The surface that the nanobody covered on its target, an AraC family transcriptional regulator from Mesorhizobium, was made of helices and neighbouring loops. It mixed aromatic and small nonpolar side chains with polar ones and with charges of both signs.

The target sequence was: MRRHDDPREPTSGTDATRQPTLNVKGGLSVRGARRVQEFLNENFSRKLALSEMAAVCGLSPYHFMRAFSKTFGAPPHQYVLDLRLDFAERLLLDRRMTIAEIAHLCGFSSQSHFTTMMKKYRGVTPLQARSGKLRREA

The nanobody began as: QVQLVESGGGMVQPGGSLRLSCAASGFPVIWSRNSWVRRAPGKGPEWVSVIRPPGGRTSYADSVEGRFTISRDNAKNTLYLQMNSLKPEDTALYYCARLKYGDGKWELEYWGQGTQVTVSS

Structure prediction before any mutation:
């Protein structure tokens, strides 16, 4: 159970624009990092071209890939995968949704792809997660 | 320059509590996957907990689930590990770390000097 928006990590606490912010050497500008993070938070469940993400920062796709990875510690596709899996974990709490429906809503190409990715990166299958058996990644 | 500085370790009796802190500089903690890792005497590193950007979803090792809580304060750029119901097997040097994705897995990119936690009667 959560306080009315997020009891574990209060979202009414400081947003990213208020914390001490440093440019990571070779990374995105502070403004670019904020813009692309917001963009991905709103769009992670649909197919996203690298060029589309790069355009948010005003960069070529090649330069964006390197700068994004430096800034966030992962390439864009891995960042998006984490967002999708986090969303999937929330949807799995609703036992009325099928695993296939959840895979589709989260932007996975198939239920089997979703299951493989969730097992690899969260340590459990979607069915196991739904039953309350959550294994933690290391 | 990226730095991570752990503090808050000490000696406690079994059943006690400690709160570890990790002051980060050179990057906003909300941008990256961060973790606590521990190393018991004579043993290799063990993952304890992970917090993921930006929504702050968390994961824990089975051995600490329900007893430990990772969190962060984005304004102070600081990570925390609240440790409750401590056991002698929790005795270790605790590090916080920033993770980087490479070669199909998440690996330590930067970490601090660690802070010692000792649980004994």

All structures and binding effects described here were computed, not measured. Each mutant was compared with the parent sequence, meaning the best design up to that point. Mutations were always in the binder, which is numbered sequentially rather than by an antibody scheme.

## Mutant 1

Phe27Pro, in CDR1, left predicted binding about the same and was not kept. Phenylalanine had only grazed target Leu22 and Val24, and proline grazed these and Thr21. The pose shifted and salt bridges to target Glu137 disappeared, with little net effect.

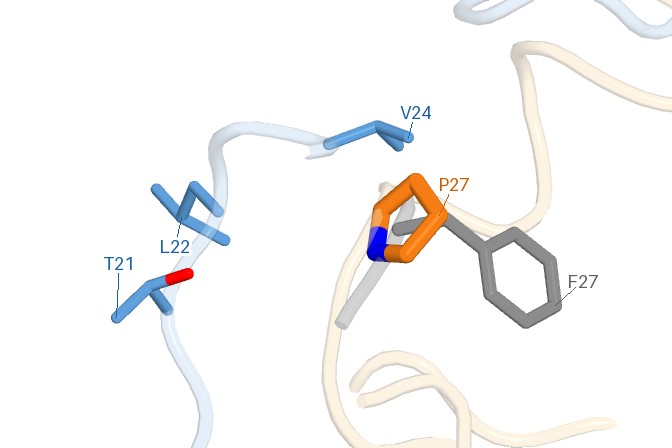
Phe27Pro, with the old binder laid onto the new pose, the old side chain gray, the new one orange, and target Thr21, Leu22 and Val24 blue. Each close-up shows one of several predicted models, with close polar atoms joined by dashes; only those that persist from model to model count as bonds in the text.

## Mutant 2

Pro28Leu, also in CDR1, gave a better predicted binder and became the parent sequence. Proline had scarcely reached target Leu22, whereas leucine rested against it in a shifted pose. The longer nonpolar side chain may have helped, as may freeing the backbone from proline's ring.

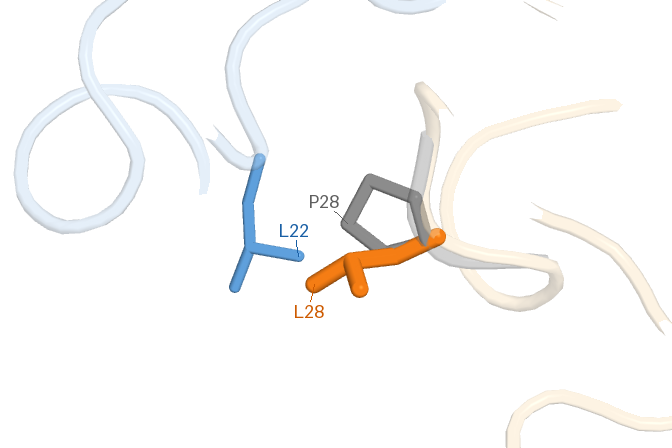
Pro28Leu beside target Leu22, with the old binder laid onto the new pose.

## Mutant 3

Ile30Glu and Trp31Phe in CDR1, with Arg57Lys in CDR2, brought a predicted gain and were carried forward. Position 30 exchanged a backbone hydrogen bond with target Gln37 for a salt bridge with Arg34. The smaller ring at 31 kept target Ala33, Thr71 and Phe72, trading Val24 and Val30 for Arg34 and Gln37. Lysine at 57 stayed against target Asp86 but lacked the bridge to Glu89. Charge pairing and ring fit were plausible contributors, though neither was isolated.

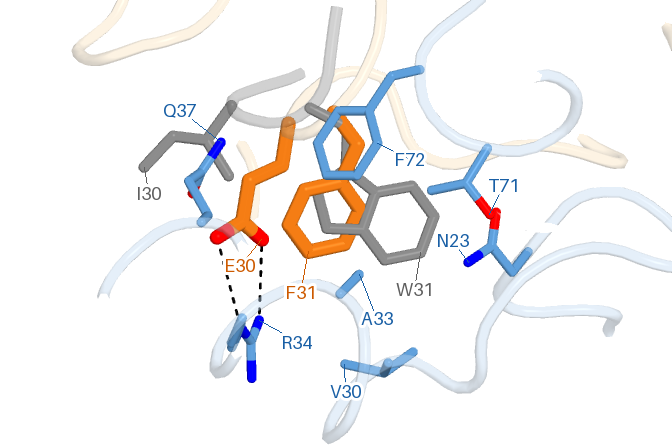
Trp31Phe and Ile30Glu among target Ala33, Arg34, Gln37, Thr71 and Phe72.

## Mutant 4

Gly26Thr in CDR1, with Arg98His and Tyr101Thr in CDR3, was predicted to destabilize the complex severely. No reliable pose emerged. In the parent, binder Gly26 was peripheral, but Arg98 hydrogen-bonded to the backbone of target Lys70 and Thr71, and binder Tyr101 lay against target Ala74, Gln78 and Tyr121. The shorter CDR3 replacements probably could not reach those partners.

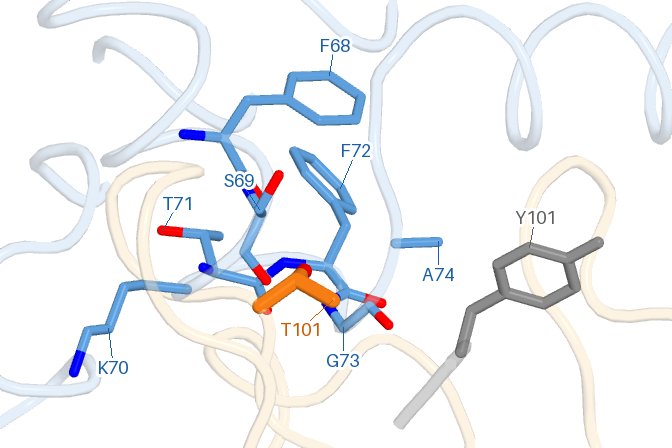
Tyr101Thr, laid onto the earlier pose, with target Phe68 through Ala74.

## Mutant 5

Pro54Leu, in CDR2, made a poorer predicted binder. Proline had touched target Leu83, and leucine added Gln37 and Asn41, but the binder moved and its Pro53 left target Tyr79. The extra bulk may have displaced a more useful neighbouring contact.

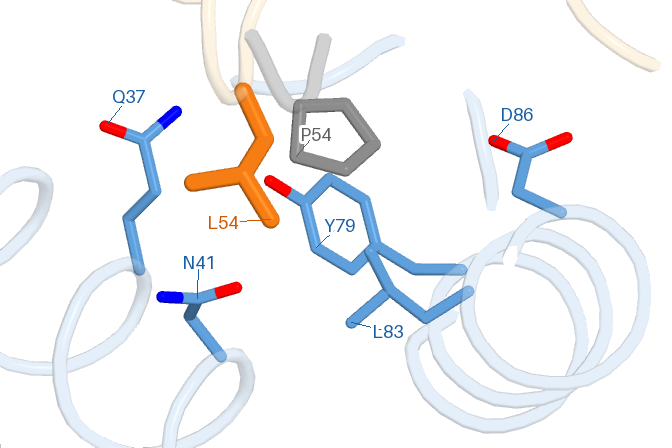
Pro54Leu with target Gln37, Asn41, Tyr79 and Leu83.

## Mutant 6

Together, Arg33Tyr, Pro54Gly and Lys57Ser were predicted to stabilize the complex, and they entered the parent sequence. At CDR1 position 33, a salt bridge to target Asp82 became a hydrogen bond, with the new ring lying against Tyr79 and Asp82. Glycine gave up target Leu83, while serine hydrogen-bonded to target Asp86 and removed a positive charge near Arg136. Binder Pro53 also gained target Phe72, and binder Phe31 gained target Val30. The set seemed to improve nonpolar packing, but no one mutation could take the credit.

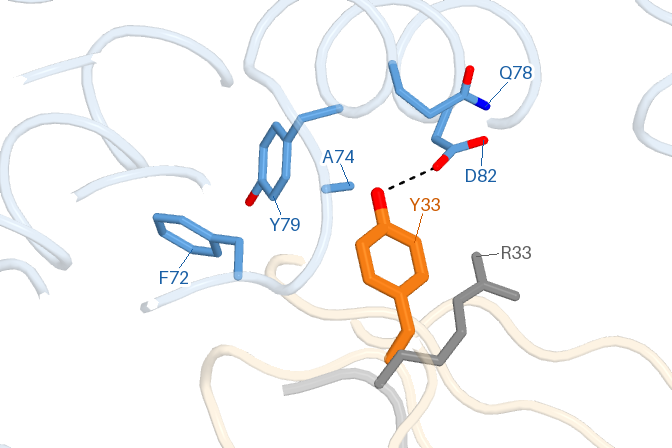
Arg33Tyr with target Phe72, Tyr79 and Asp82.

## Mutant 7

A large predicted loss followed Gly26Pro, Phe31Leu and Tyr33Ile. The binder could not be placed with confidence. Its Phe31 had nestled among target Val30, Ala33, Arg34, Gln37, Thr71 and Phe72, and its Tyr33 had bonded to target Asp82. Branched aliphatic side chains offer neither a flat ring nor a hydroxyl, which may have mattered, although proline could also have distorted the loop.

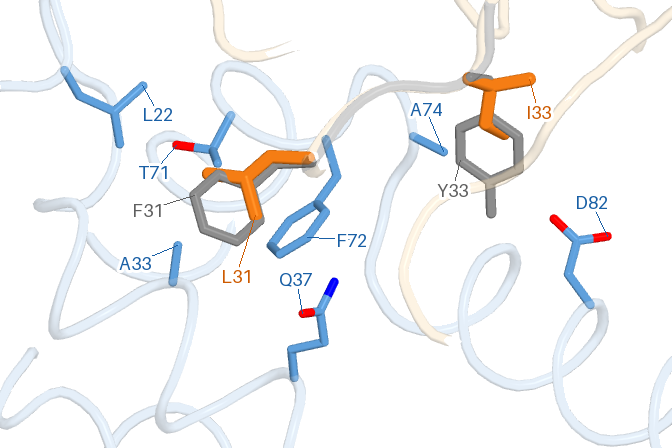
Phe31Leu and Tyr33Ile, laid onto the earlier pose, with target Ala33, Phe72 and Asp82.

## Mutant 8

Phe31Met, Arg98Asn and Gly104Tyr were expected to hurt binding badly. With no trustworthy pose, only the parent offered clues. The ring at 31 was gone, asparagine was probably too short to reach the target backbone as arginine had, and a bulky residue replaced a CDR3 glycine that had skimmed target Lys120 and Tyr121.

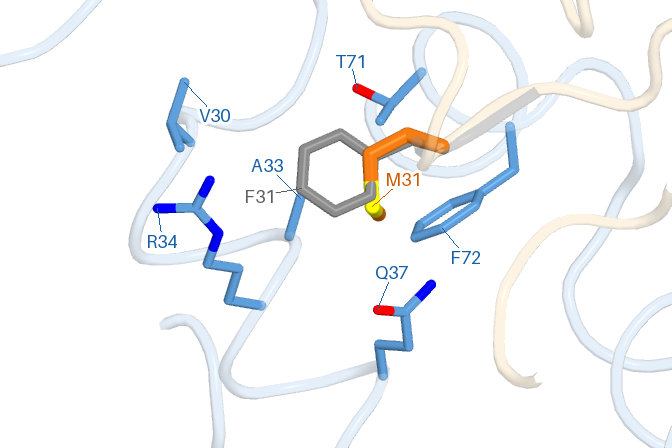
Phe31Met, laid onto the earlier pose, with target Val30, Ala33 and Phe72.

## Mutant 9

Arg52Ser and Gly54Pro in CDR2, with Leu108Pro in CDR3, yielded a poorer predicted binder. Position 52 left target Arg122 and hydrogen-bonded to Arg8. Proline at 54 met target Tyr79 and Leu83, and position 108, previously without a steady partner, met target Pro10 and Thr14. These added contacts did not explain the loss.

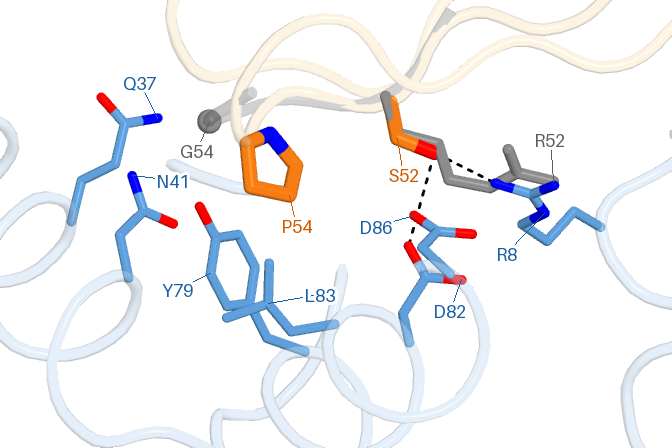
Gly54Pro and Arg52Ser near target Arg8, Tyr79 and Leu83, with the old binder laid onto the new pose.

## Mutant 10

With Pro53Val, Ser57Arg and Tyr101Trp, the predicted loss was large. Valine kept target Tyr79 but lost Phe72. Tryptophan preserved tyrosine's packing and its backbone hydrogen bond to target Gly73, but not the hydrogen bond to Tyr121. Arginine formed salt bridges with target Asp86 and Glu89, while approaching the like charge of Arg90. Binder Tyr33 also slipped off target Tyr79, and the new bridges apparently could not compensate.

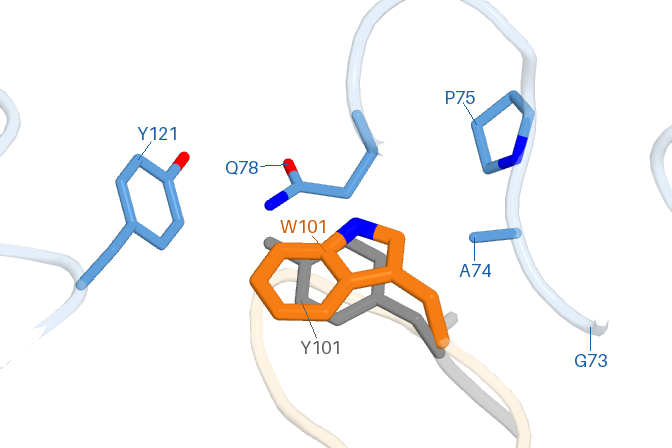
Tyr101Trp near target Gly73, Gln78 and Tyr121, with the old binder laid onto the new pose.

## Mutant 11

Phe27His, Ser59Ile and Lys100Arg, one in each CDR, were predicted to destabilize the complex. Histidine gained packing and a backbone hydrogen bond with target Asn23, position 59 still lacked a steady partner, and position 100 remained marginal. The cost may have arisen elsewhere, since binder Trp106 lost target Gln78 and binder Arg52 moved from target Arg122 to Asp86.

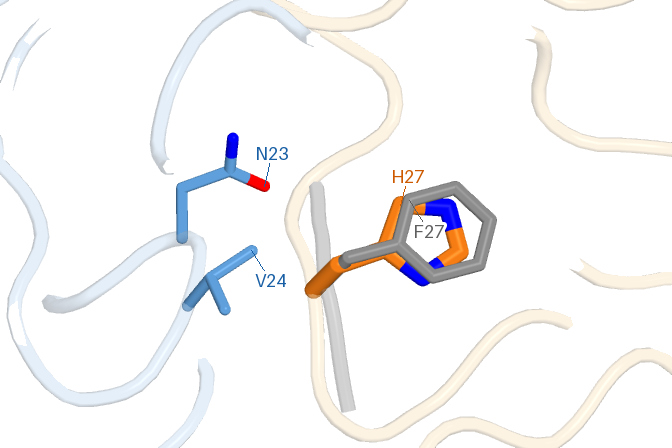
Phe27His with target Asn23 and Val24.

## Mutant 12

Glu30Tyr, Phe31Asn and Arg98Phe produced a far poorer predicted binder. Its placement was uncertain, but the chemistry suggested reasons. Tyrosine lacked the charge that had paired with target Arg34, asparagine put a small polar group where a ring had met target Phe72, and the phenylalanine side chain could not donate hydrogen bonds to the target backbone.

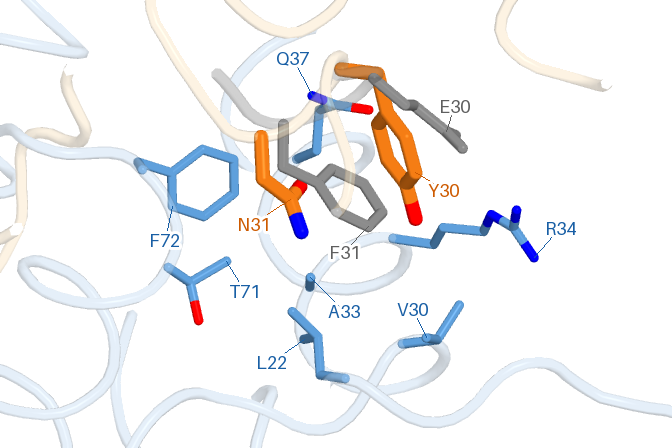
Phe31Asn and Glu30Tyr, laid onto the earlier pose, with target Arg34, Gln37 and Phe72.

## Mutant 13

Combining Phe31Gly, Arg52Tyr and Arg98Ser was expected to hurt greatly. No dependable pose was found. Glycine presumably left the ring's site empty, serine lacked arginine's reach toward target Lys70 and Thr71, and tyrosine replaced the side chain resting on target Arg122. Their separate costs remained unknown.

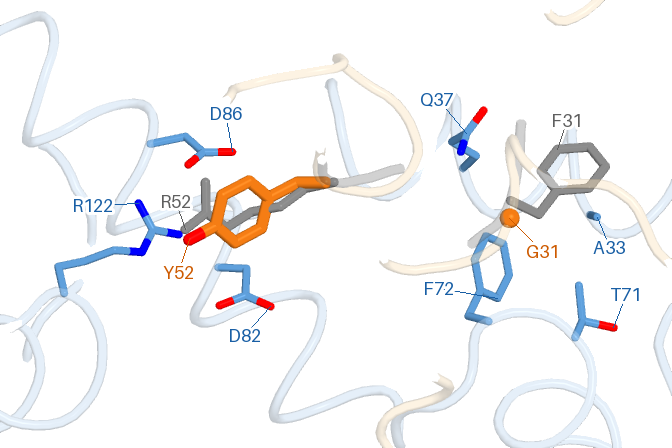
Phe31Gly and Arg52Tyr, laid onto the earlier pose, with target Phe72, Asp86 and Arg122.

## Mutant 14

Tyr33Glu alone caused a large predicted loss. Packing against target Tyr79 and the hydrogen bond to Asp82 gave way to a negative charge beside that aspartate. Repulsion probably compounded the loss of the ring. Arginine and tyrosine, the residues that parent sequences had carried here, could each donate a hydrogen bond to the carboxylate.

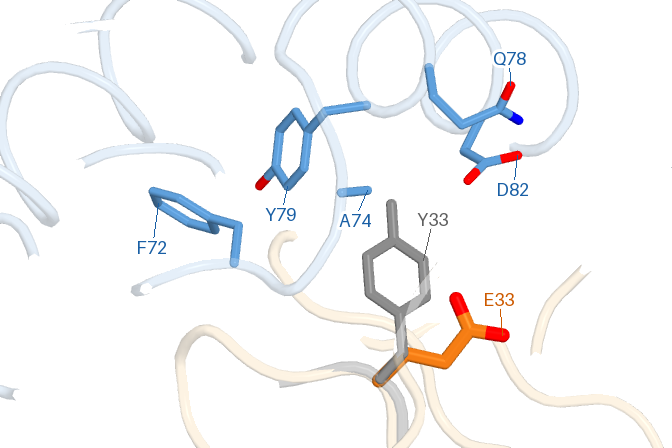
Tyr33Glu with target Gln78, Tyr79 and Asp82.

## Mutant 15

Leu28Ile, Pro53Ser and Leu99Glu were predicted to destabilize the complex strongly. Proline had sat against target Phe72 and Tyr79, which serine only brushed. Isoleucine gained packing with target Val30, and the CDR3 glutamate engaged target Arg3 and His4. Losing the nonpolar ring at 53 was a plausible cause, though it was not tested alone.

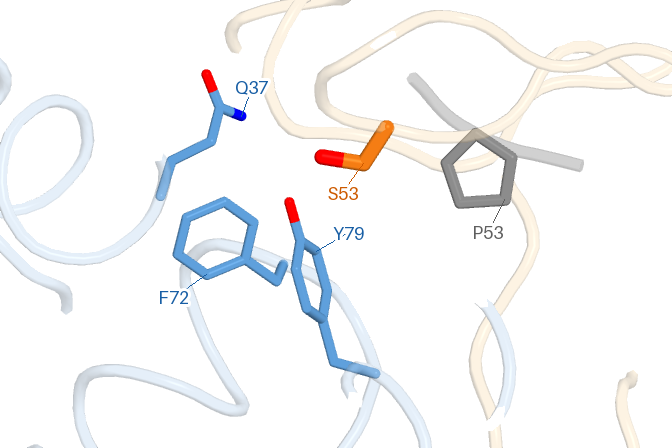
Pro53Ser with target Gln37, Phe72 and Tyr79.

## Mutant 16

Ser32Tyr, in CDR1, made a much poorer predicted binder. Serine had hardly touched target Phe72, whereas tyrosine pressed against Thr71 and Phe72 and hydrogen-bonded to the Lys70 backbone. Binder Arg98, however, lost its bonds to target Lys70 and Thr71. Tyrosine appeared to have displaced a more valuable partner for that backbone.

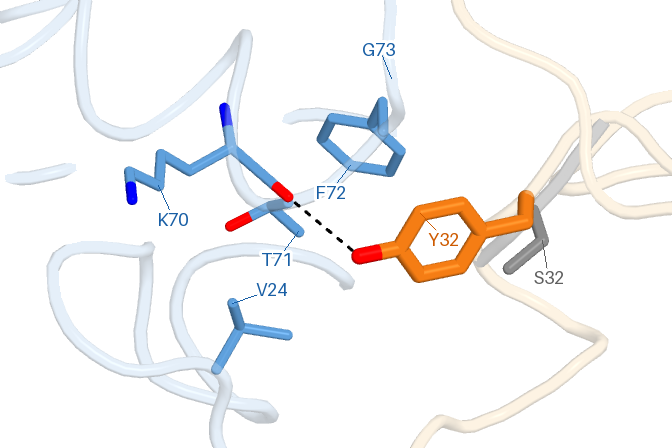
Ser32Tyr near target Lys70, Thr71 and Phe72, with the old binder laid onto the new pose.

## Mutant 17

Leu28Met was predicted to be roughly neutral, and the parent sequence stayed. By now leucine made only glancing contact with target Leu22 and Val30. Methionine settled against Val30, and the binder's framework picked up target Arg3 and Glu9, without evident benefit. Either nonpolar side chain seemed adequate.

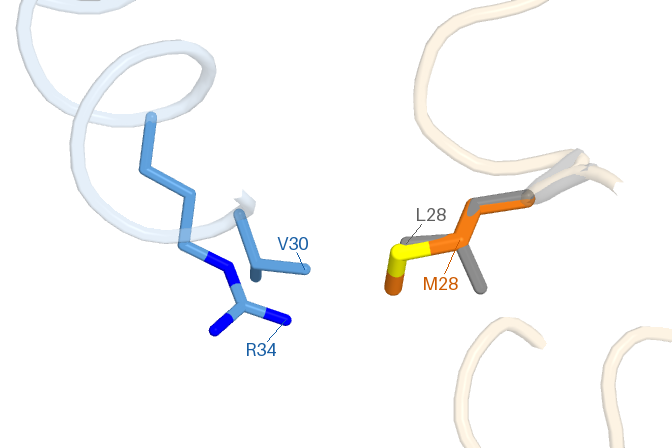
Leu28Met near target Val30 and Arg34, with the old binder laid onto the new pose.

## The final design

The best design overall was mutant 6: QVQLVESGGGMVQPGGSLRLSCAASGFLVEFSYNSWVRRAPGKGPEWVSVIRPGGGSTSYADSVEGRFTISRDNAKNTLYLQMNSLKPEDTALYYCARLKYGDGKWELEYWGQGTQVTVSS

It was a far better predicted binder than the starting nanobody, with a confidently modelled interface. Its net mutations were Pro28Leu, Ile30Glu, Trp31Phe, Arg33Tyr, Pro54Gly and Arg57Ser.

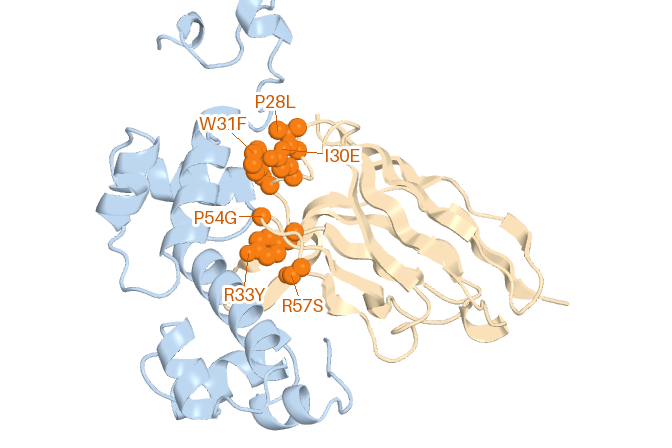
The whole final complex, with the target pale blue, the binder pale orange, and side chains that differ from the start as orange spheres.

## What the predictions favored

In CDR1, the predictions favored phenylalanine at 31, between target Ala33 and Phe72, and tyrosine at 33, offering a ring to target Tyr79 and a hydrogen bond to Asp82. Glutamate at 30 complemented target Arg34, and leucine or methionine suited 28. In CDR2, they favored proline at 53 against target Phe72 and Tyr79, little bulk at 54, and serine at 57 facing target Asp86, while binder Arg52 rested on target Arg122 despite their shared charge. In CDR3, they favored arginine at 98 as a long donor to the backbone of target Lys70 and Thr71, tyrosine at 101 bonded to target Gly73 and Tyr121, and the never-mutated tryptophan at 106 against target Ala74 and Gln78. Many of these preferences were inferred from combined mutations.

The clearest things to avoid, each isolated by a single mutation, were an acid at 33, a large ring at 32 and leucine's bulk at 54. Every combination that replaced binder Phe31, Pro53, Arg98 or Tyr101 also brought a large predicted loss, so the predictions favored preserving those contacts over adding new ones around them.